Researcher: The target is a short-chain dehydrogenase/reductase from an Acidiferrobacteraceae bacterium: MPDHGESFVSIELDLANLEAAADHLTALSRKYPEVTGVICSAGRGRFGSLEEFSYADIRSLMDLNFTSQAYVIRAFLPILKRNGWGDVVIIGSEAALTGGARGAIYSASKSALRALAKSLRAESAASGVRVTIINPGMVRTDFFETLDFEPGPDPDNFIEPEDIAKAVGSVLATRTGTVVDEINLSPLKKVIRRKNPRDTDRS

The starting binder is a nanobody, numbered sequentially: QVQLVESGGGLVQAGDSLRLSCAASGRTSSIVEMGWFRQAPGKERERVASIVSVDGGTDYADSVKGRFTISRDNAKRTLYLQMNTLKPEDTAVYYCAAKSWAFRRYWGQGTQVTVSS

Predicted starting complex, target first:
């Protein structure tokens, strides 16, 4: 009857509020000392020419996409290292690899995650902790609801969230002595559809 | 919810062999990798050997390579550690461990292995 997998605990945490997040993350890491990994996938898209961003917008996007993820890893990495058998999986973006027009802050935030992953990979290996970054292109999620673009409607134009989950599964199933450093995923056909500005305002 | 129960520990002489067993029960389909850890008095727990569920890939600590063999019987849901050419420095409590797709680790209660010279 109740054999539908492992126990599941849901905890809400506002990663946009970094001071509160730091305290909650410290407490959370102490409550779950037997975790074997962390997946860092929080973030949002914000696009526009640089002068269209307020100073607060720049700070808030970097805080959510990069700093909060560094906080999550900082909170759990000591436990993973002490346990000697762990994985850090960072969900980056194709934007970390190349920047495009109107993507300066977004791409910078994802490039920062990529640099973080490489540095942590180098310093965690001796402790038995693997670090992987997965850089997907456009994934079919609500990420694009507030943006003026989206993937094309054909199934070949987007990645499904399940495709990301399968990549993570492959990382975890890799023999402990081997690290998957970086995975790039993209739609088979890269089709981007611009949205009518009034349609996005109505959503 | 995975339960792990070790058996097979004991007192042996240097040079002897011993086989540890770990019976896994509960939601074992959630397990991505299993392994053996050991902890000697006053020392940190260390990974001895591990085996991946999907393809059987194995890893060993340098101190046991060539002497210990990890294996699995999927039908019996049992993990084994064959320990050959035992040395006094192999004396420790040996723990069966598993990690799951949900990033959770499970431990057994441990079984004592004592190797006298």
């Amino acid at each position: 009857m109740p054999d539908h997998g492992e126990s599941f605990v849901s905890i809400e945490l506002d990663l946009a509020n970094l001071e509160a997040a730091a305290d909650h993350l410290t407490a959370l890491s102490r409550k779950y000392p037997e975790v074997t990994g962390v997946i860092c996938s929080a973030g949002r898209g914000r696009f526009g020419s640089l002068e269209e961003f307020s100073y607060a917008d720049i700070r808030s996007l970097m805080d959510l996409n990069f700093t909060s993820q560094a906080y999550v890893i900082r909170a759990f990495l000591p436990i993973l290292k002490r346990n000697g058998w762990g994985d850090v999986v960072i969900i980056g973006s194709e934007a970390a690899l190349t920047g495009g027009a109107r993507g300066a802050i977004y791409s910078a935030s994802k490039s920062a995650l990529r640099a973080l992953a490489k540095s942590l990979r180098a310093e965690s290996a001796a402790s038995g902790v693997r670090v992987t970054i997965i850089n997907p292109g456009m994934v079919r999620t609500d990420f694009f609801e507030t943006l003026d673009f989206e993937p094309g409607p054909d199934p070949d134009n987007f990645i499904e969230p399940e495709d990301i989950a399968k990549a993570v599964g492959s990382v975890l199933a890799t023999r402990t002595g081997t690290v998957v450093d970086e995975i790039n995923l993209s739609p088979l056909k890269k089709v981007i559809r611009r949205k009518n500005p009034r349609d996005t305002d109505r959503s | 919810q995975v339960q792990l129960v070790e058996s097979g520990g004991g007192l042996v002489q240097a040079g002897d062999s011993l086989r540890l067993s770990c019976a896994a029960s509960g939601r074992t389909s959630s397990i991505v990798e299993m392994g053996w850890f050991r902890q000697a008095p006053g020392k940190e727990r260390e990974r001895v050997a591990s085996i991946v569920s999907v393809d059987g890939g194995t890893d060993y600590a340098d101190s046991v390579k060539g002497r210990f063999t990890i294996s699995r019987d999927n039908a019996k849901r049992t993990l084994y550690l064959q320990m050959n050419t035992l040395k006094p420095e192999d004396t420790a409590v040996y723990y069966c461990a598993a990690k799951s797709w949900a990033f959770r680790r499970y431990w057994g209660q441990g079984t004592q292995v004592t190797v006298s010279s």

How does it sit?

Modeller: Every structure and binding verdict here is computed, not measured. The binder's CDR3 runs along target residues Glu34 to Ile39 and reaches the helix bearing Leu172. CDR1 meets the target's Glu6 and Trp85, and CDR2 its Arg175 loop.

Researcher: Binder Trp101 contacts target Gly169, Leu172 and Ala173. Binder Arg105 forms a salt bridge with Glu34, hydrogen-bonds to Asn83 and touches Thr36 and Trp85. Do Trp101 to Tyr and Arg105 to Ile make binding less effective?

Modeller: No, it is predicted to be far more effective, and this variant becomes the template. Tyr101 retains Gly169 and Leu172. Ile105 keeps a backbone hydrogen bond to Glu34 and lies against Trp85, which may suit a nonpolar side chain. Arginine's side-chain bonds go, as does binder Trp107's bond to Glu34. Neither change can be credited alone.

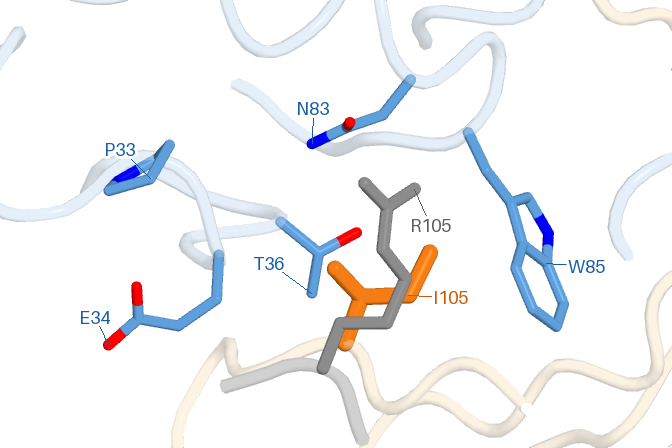
Arg105 to Ile beside Glu34, Asn83 and Trp85, with the old side chain gray, the new one orange and target residues blue. Dashes in these pictures mark polar contacts in a single prediction; the text follows the consensus of the predictions, so the two can differ.

Researcher: Binder Ser29 grazes target His4, and Arg104 rests against Glu34. Do Ser29 to Thr and Arg104 to Tyr weaken binding?

Modeller: Yes, the prediction is weaker. Thr29 makes no lasting contact, and binder Asp59 loses its bond to the Thr176 backbone. Tyr104 still meets Glu34, but may miss arginine's attraction to that acid.

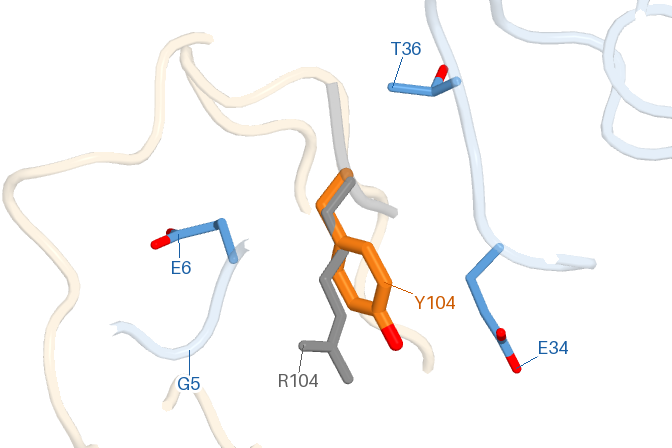
Arg104 to Tyr near target Glu6, Glu34 and Thr36.

Researcher: Binder Glu33 touches target Trp85 and hydrogen-bonds to Thr176. Does Glu33 to Leu improve on the template?

Modeller: No, predicted binding is on a par, so the template stays. Leu33 keeps only Trp85, and Tyr101 slips off Leu172, but binder Ser50 now bonds to Thr176. Shedding a charge may offset the lost bonds.

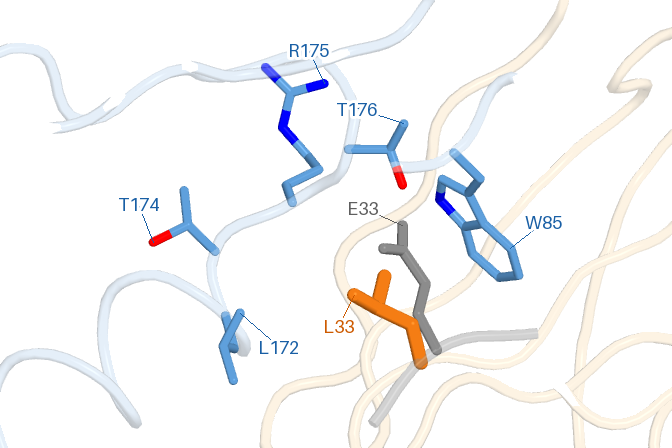
Glu33 to Leu with target Trp85 and Thr176.

Researcher: Binder Ala97 brushes target Trp85, and Tyr101 lies against Gly169 and Leu172. Is Ala97 to Ser with Tyr101 to His better, worse or a tie?

Modeller: Far worse, as modelled. No reliable placement emerges, so contacts cannot explain it. Both changes add polarity, and histidine may cover the helix poorly, but either could be responsible.

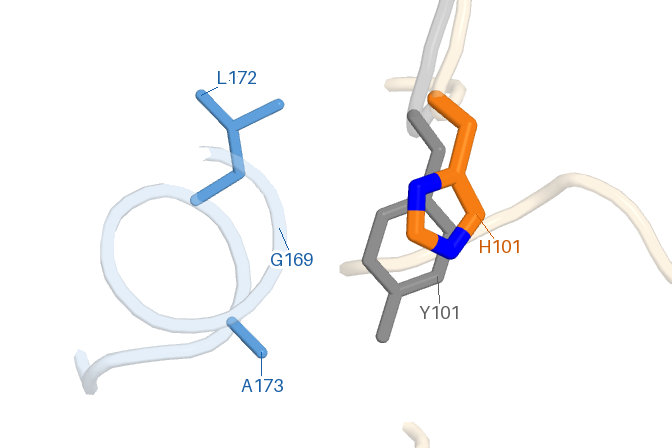
Tyr101 to His by target Gly169, Leu172 and Ala173.

Researcher: Binder Gly57 skims target Arg175. Phe103 bonds to the Thr36 backbone and nestles against Gly37, Val38, Ile39 and Leu172. Do Gly57 to Ala and Phe103 to Lys make a better or worse binder?

Modeller: A much worse one is predicted, with no trustworthy bound arrangement. Burying lysine's charge in that nonpolar pocket is a plausible cause, though losing glycine's flexibility could contribute.

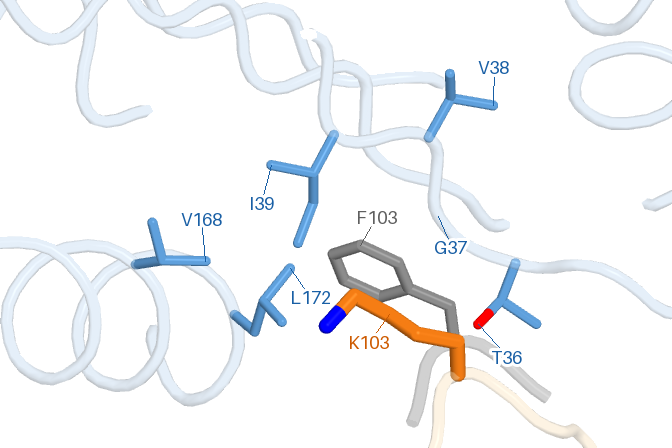
Phe103 to Lys among target Gly37, Ile39 and Leu172.

Researcher: Binder Glu33 meets target Trp85 and Thr176, and Tyr101 meets the helix. Do Glu33 to Ser and Tyr101 to Asn reduce effectiveness?

Modeller: Yes, binding is expected to be less effective. Ser33 keeps only Trp85, and Asn101 just grazes Leu172. Binder Val32 loses Ala173, although Ser50 bonds to Thr176. The smaller side chains probably leave too much surface uncovered.

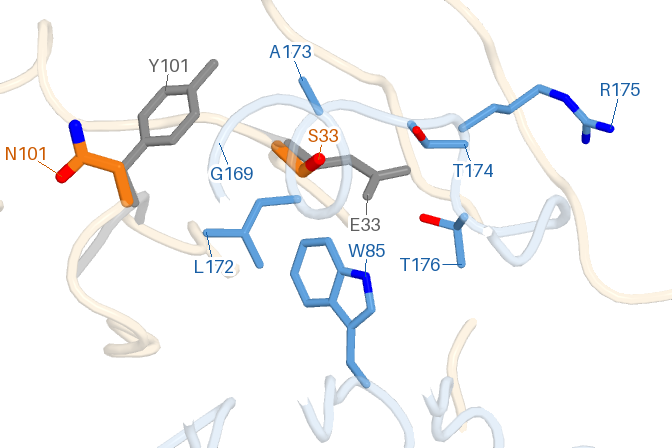
Tyr101 to Asn and Glu33 to Ser near target Trp85, Leu172 and Thr176.

Researcher: Binder Phe103 fills the pocket by target Ile39 and pairs with the Thr36 backbone. Is Phe103 to Pro a weaker binder?

Modeller: Yes, far weaker by prediction. Pro103 touches only Thr36 and Gly37, and the backbone bond disappears, consistent with proline having no amide hydrogen to donate. Binder Val32 also loses Leu172, and Asp59 its Thr176 backbone bond.

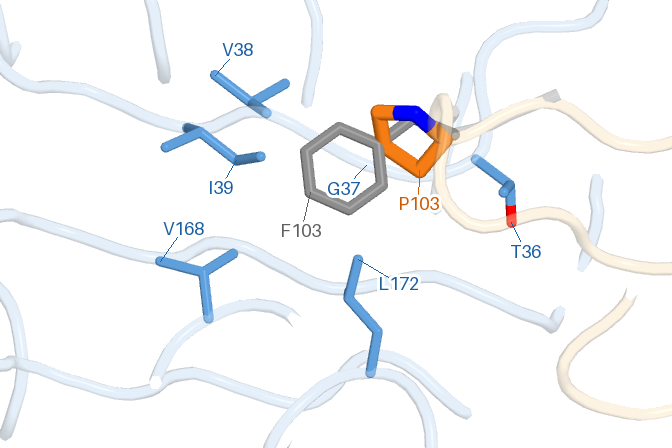
Phe103 to Pro beside target Thr36, Gly37 and Ile39.

Researcher: Binder Glu33 bonds to both the side chain and backbone of target Thr176. Does Glu33 to Asp improve binding?

Modeller: No, predicted binding declines. Asp33 keeps Trp85 and the side-chain bond but misses the backbone, while Ser50 again bonds to Thr176. Since leucine lost these bonds and tied, the likelier problem is a charge held where it is poorly satisfied.

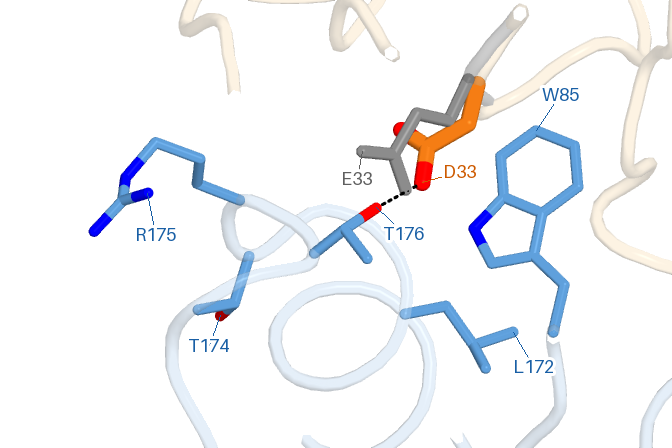
Glu33 to Asp with target Trp85 and Thr176.

Researcher: Binder Arg104 touches target Glu34, and Ile105 touches Glu34 and Trp85. How would you label Arg104 to Ala with Ile105 to Val?

Modeller: Worse, in the predictions. Ala104 makes only glancing contacts. Val105 keeps the backbone bond and meets Thr36 but leaves Trp85. Lost charge, lost nonpolar cover or both could account for it.

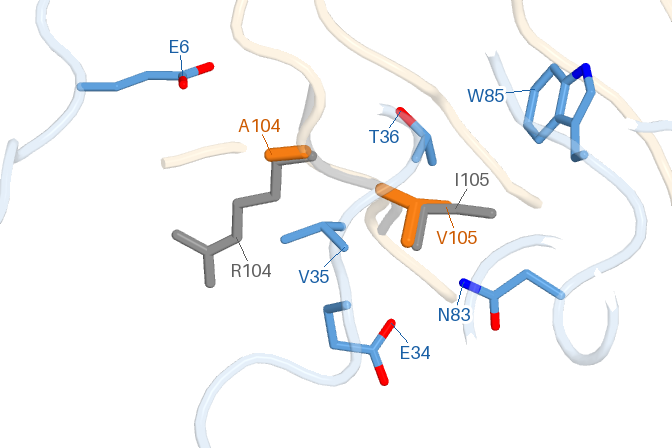
Ile105 to Val and Arg104 to Ala near target Glu34, Thr36 and Trp85.

Researcher: Binder Arg27 brushes target His4 and Gly5, and Phe103 occupies the Ile39 pocket. Do Arg27 to Glu and Phe103 to Leu give a better or worse binder?

Modeller: A better one is predicted, and it becomes the template. Glu27 settles against Gly5. Leu103 keeps the Thr36 backbone bond and touches Gly37, Ile39 and Leu172, while Tyr101 loses Leu172. Leucine may fit more comfortably, though this pair doesn't separate the effects.

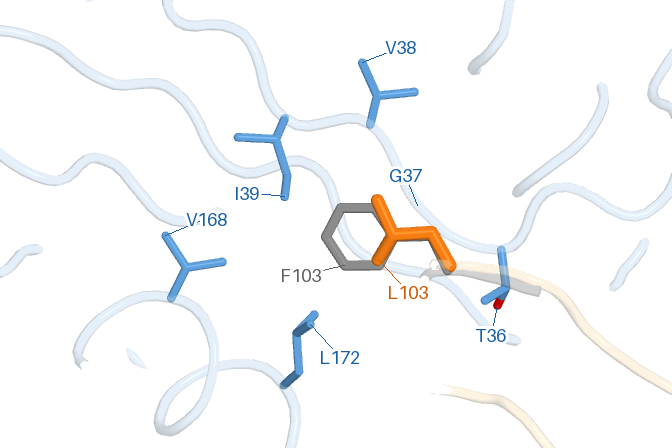
Phe103 to Leu among target Gly37, Ile39 and Leu172.

Researcher: Binder Leu103 reaches target Gly37, Ile39 and Leu172. Is Leu103 to Ile less effective?

Modeller: Yes, less effective as computed. Ile103 keeps the backbone bond and Gly37 but loses Ile39 and Leu172. Branching nearer the backbone probably puts its bulk too shallow in the pocket.

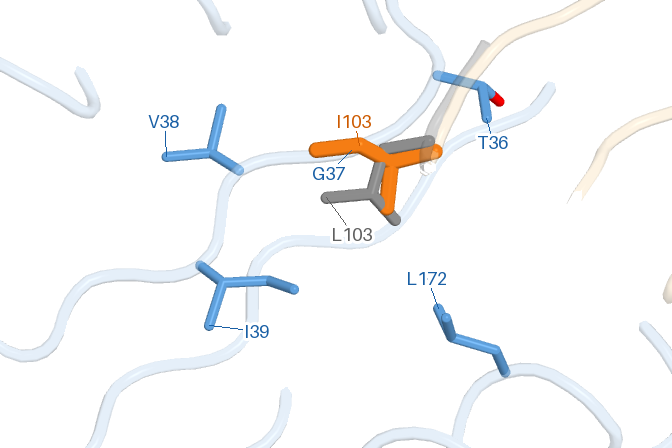
Leu103 to Ile by target Gly37, Ile39 and Leu172.

Researcher: Binder Met34 has only marginal contact with target Trp85. Does Met34 to Leu weaken binding?

Modeller: No, it is predicted to be equivalent, and Met34 stays. Leu34 is just as peripheral, which probably explains the tie. Binder Ile105 gains Thr36, while Ser30 and Tyr101 lose His4.

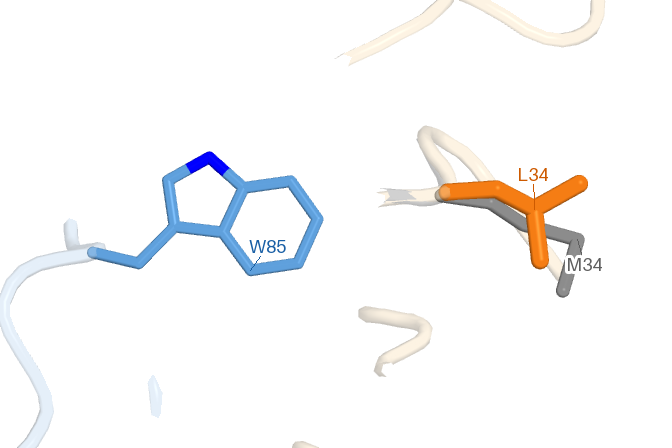
Met34 to Leu near target Trp85.

Researcher: Binder Leu103 sits against target Ile39 and Leu172. With Glu27 now present, does Leu103 to Phe improve binding?

Modeller: No, modelled binding declines. Phe103 keeps the backbone bond and adds Val38 and Val168, while Glu27 loses Gly5. This isolates leucine's advantage in this template. The extra contacts don't explain the decline, though the ring may crowd the pocket.

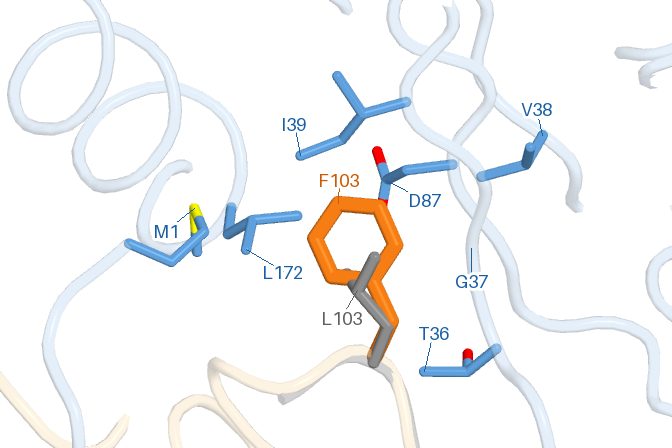
Leu103 to Phe among target Val38, Ile39 and Leu172.

Researcher: Binder Glu33 still lies against target Trp85 and bonds to Thr176. Is Glu33 to Gln better, worse or a tie?

Modeller: Better, by prediction, so Gln33 is carried forward. It keeps Trp85 and the Thr176 side-chain bond, and trades the Thr176 backbone for those of Leu172 and Thr174. Unlike a carboxylate, its amide can donate hydrogen bonds to backbone carbonyls, which likely explains the gain. Binder Ser50 and Asp59 gain contacts with Thr176, and Val52 with Ala173.

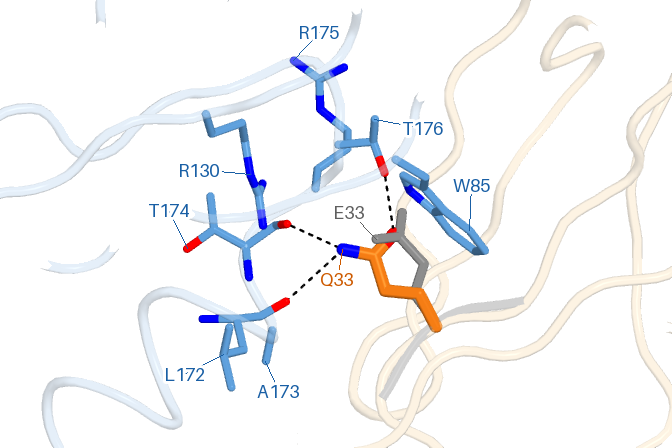
Glu33 to Gln with target Trp85, Leu172, Thr174 and Thr176.

Researcher: Binder Asp59 forms a salt bridge with target Arg175 and bonds to the Thr176 and Gly177 backbone. Does Asp59 to Gly make a better or worse binder?

Modeller: A worse one is expected. Gly59 has no persistent target contact, so this loop probably loses an anchor. Asp59 stays.

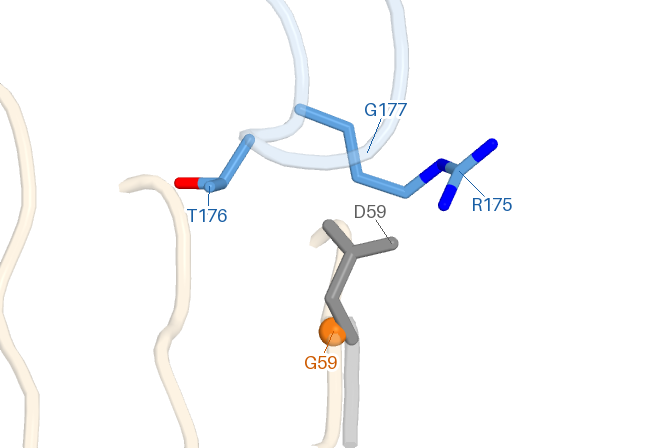
Asp59 to Gly beside target Arg175, Thr176 and Gly177.

Researcher: Which design is best overall?

Modeller: The one carrying Arg27 to Glu, Glu33 to Gln, Trp101 to Tyr, Phe103 to Leu and Arg105 to Ile. It has a confidently modelled interface and is predicted to bind far better than the start: QVQLVESGGGLVQAGDSLRLSCAASGETSSIVQMGWFRQAPGKERERVASIVSVDGGTDYADSVKGRFTISRDNAKRTLYLQMNTLKPEDTAVYYCAAKSYALRIYWGQGTQVTVSS

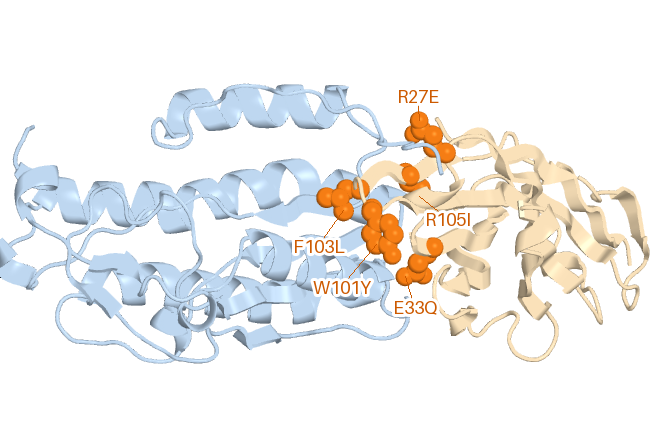
The final complex, with the target pale blue, the binder pale orange and side chains that differ from the start as orange spheres.

Researcher: What does this target want from a binder?

Modeller: The predictions favor a CDR3 whose backbone pairs with target Thr36 and Glu34 through binder positions 103 and 105. At 103, they favor leucine reaching Ile39 and Leu172 over phenylalanine or isoleucine, and argue strongly against proline and probably lysine. At 33, they favor neutral glutamine, long enough to bond to the target backbone, over either acid. At 59, they favor aspartate facing Arg175.

Tyr101 by the helix, Arg104 by Glu34 and Ile105 against Trp85 are favored more tentatively, because they only changed in pairs. Smaller polar residues at 101 look best avoided. Binder Lys99's salt bridge to Asp87 and the bonds from Ser30, Ser100 and Tyr106 to Glu6 persist, but are untested.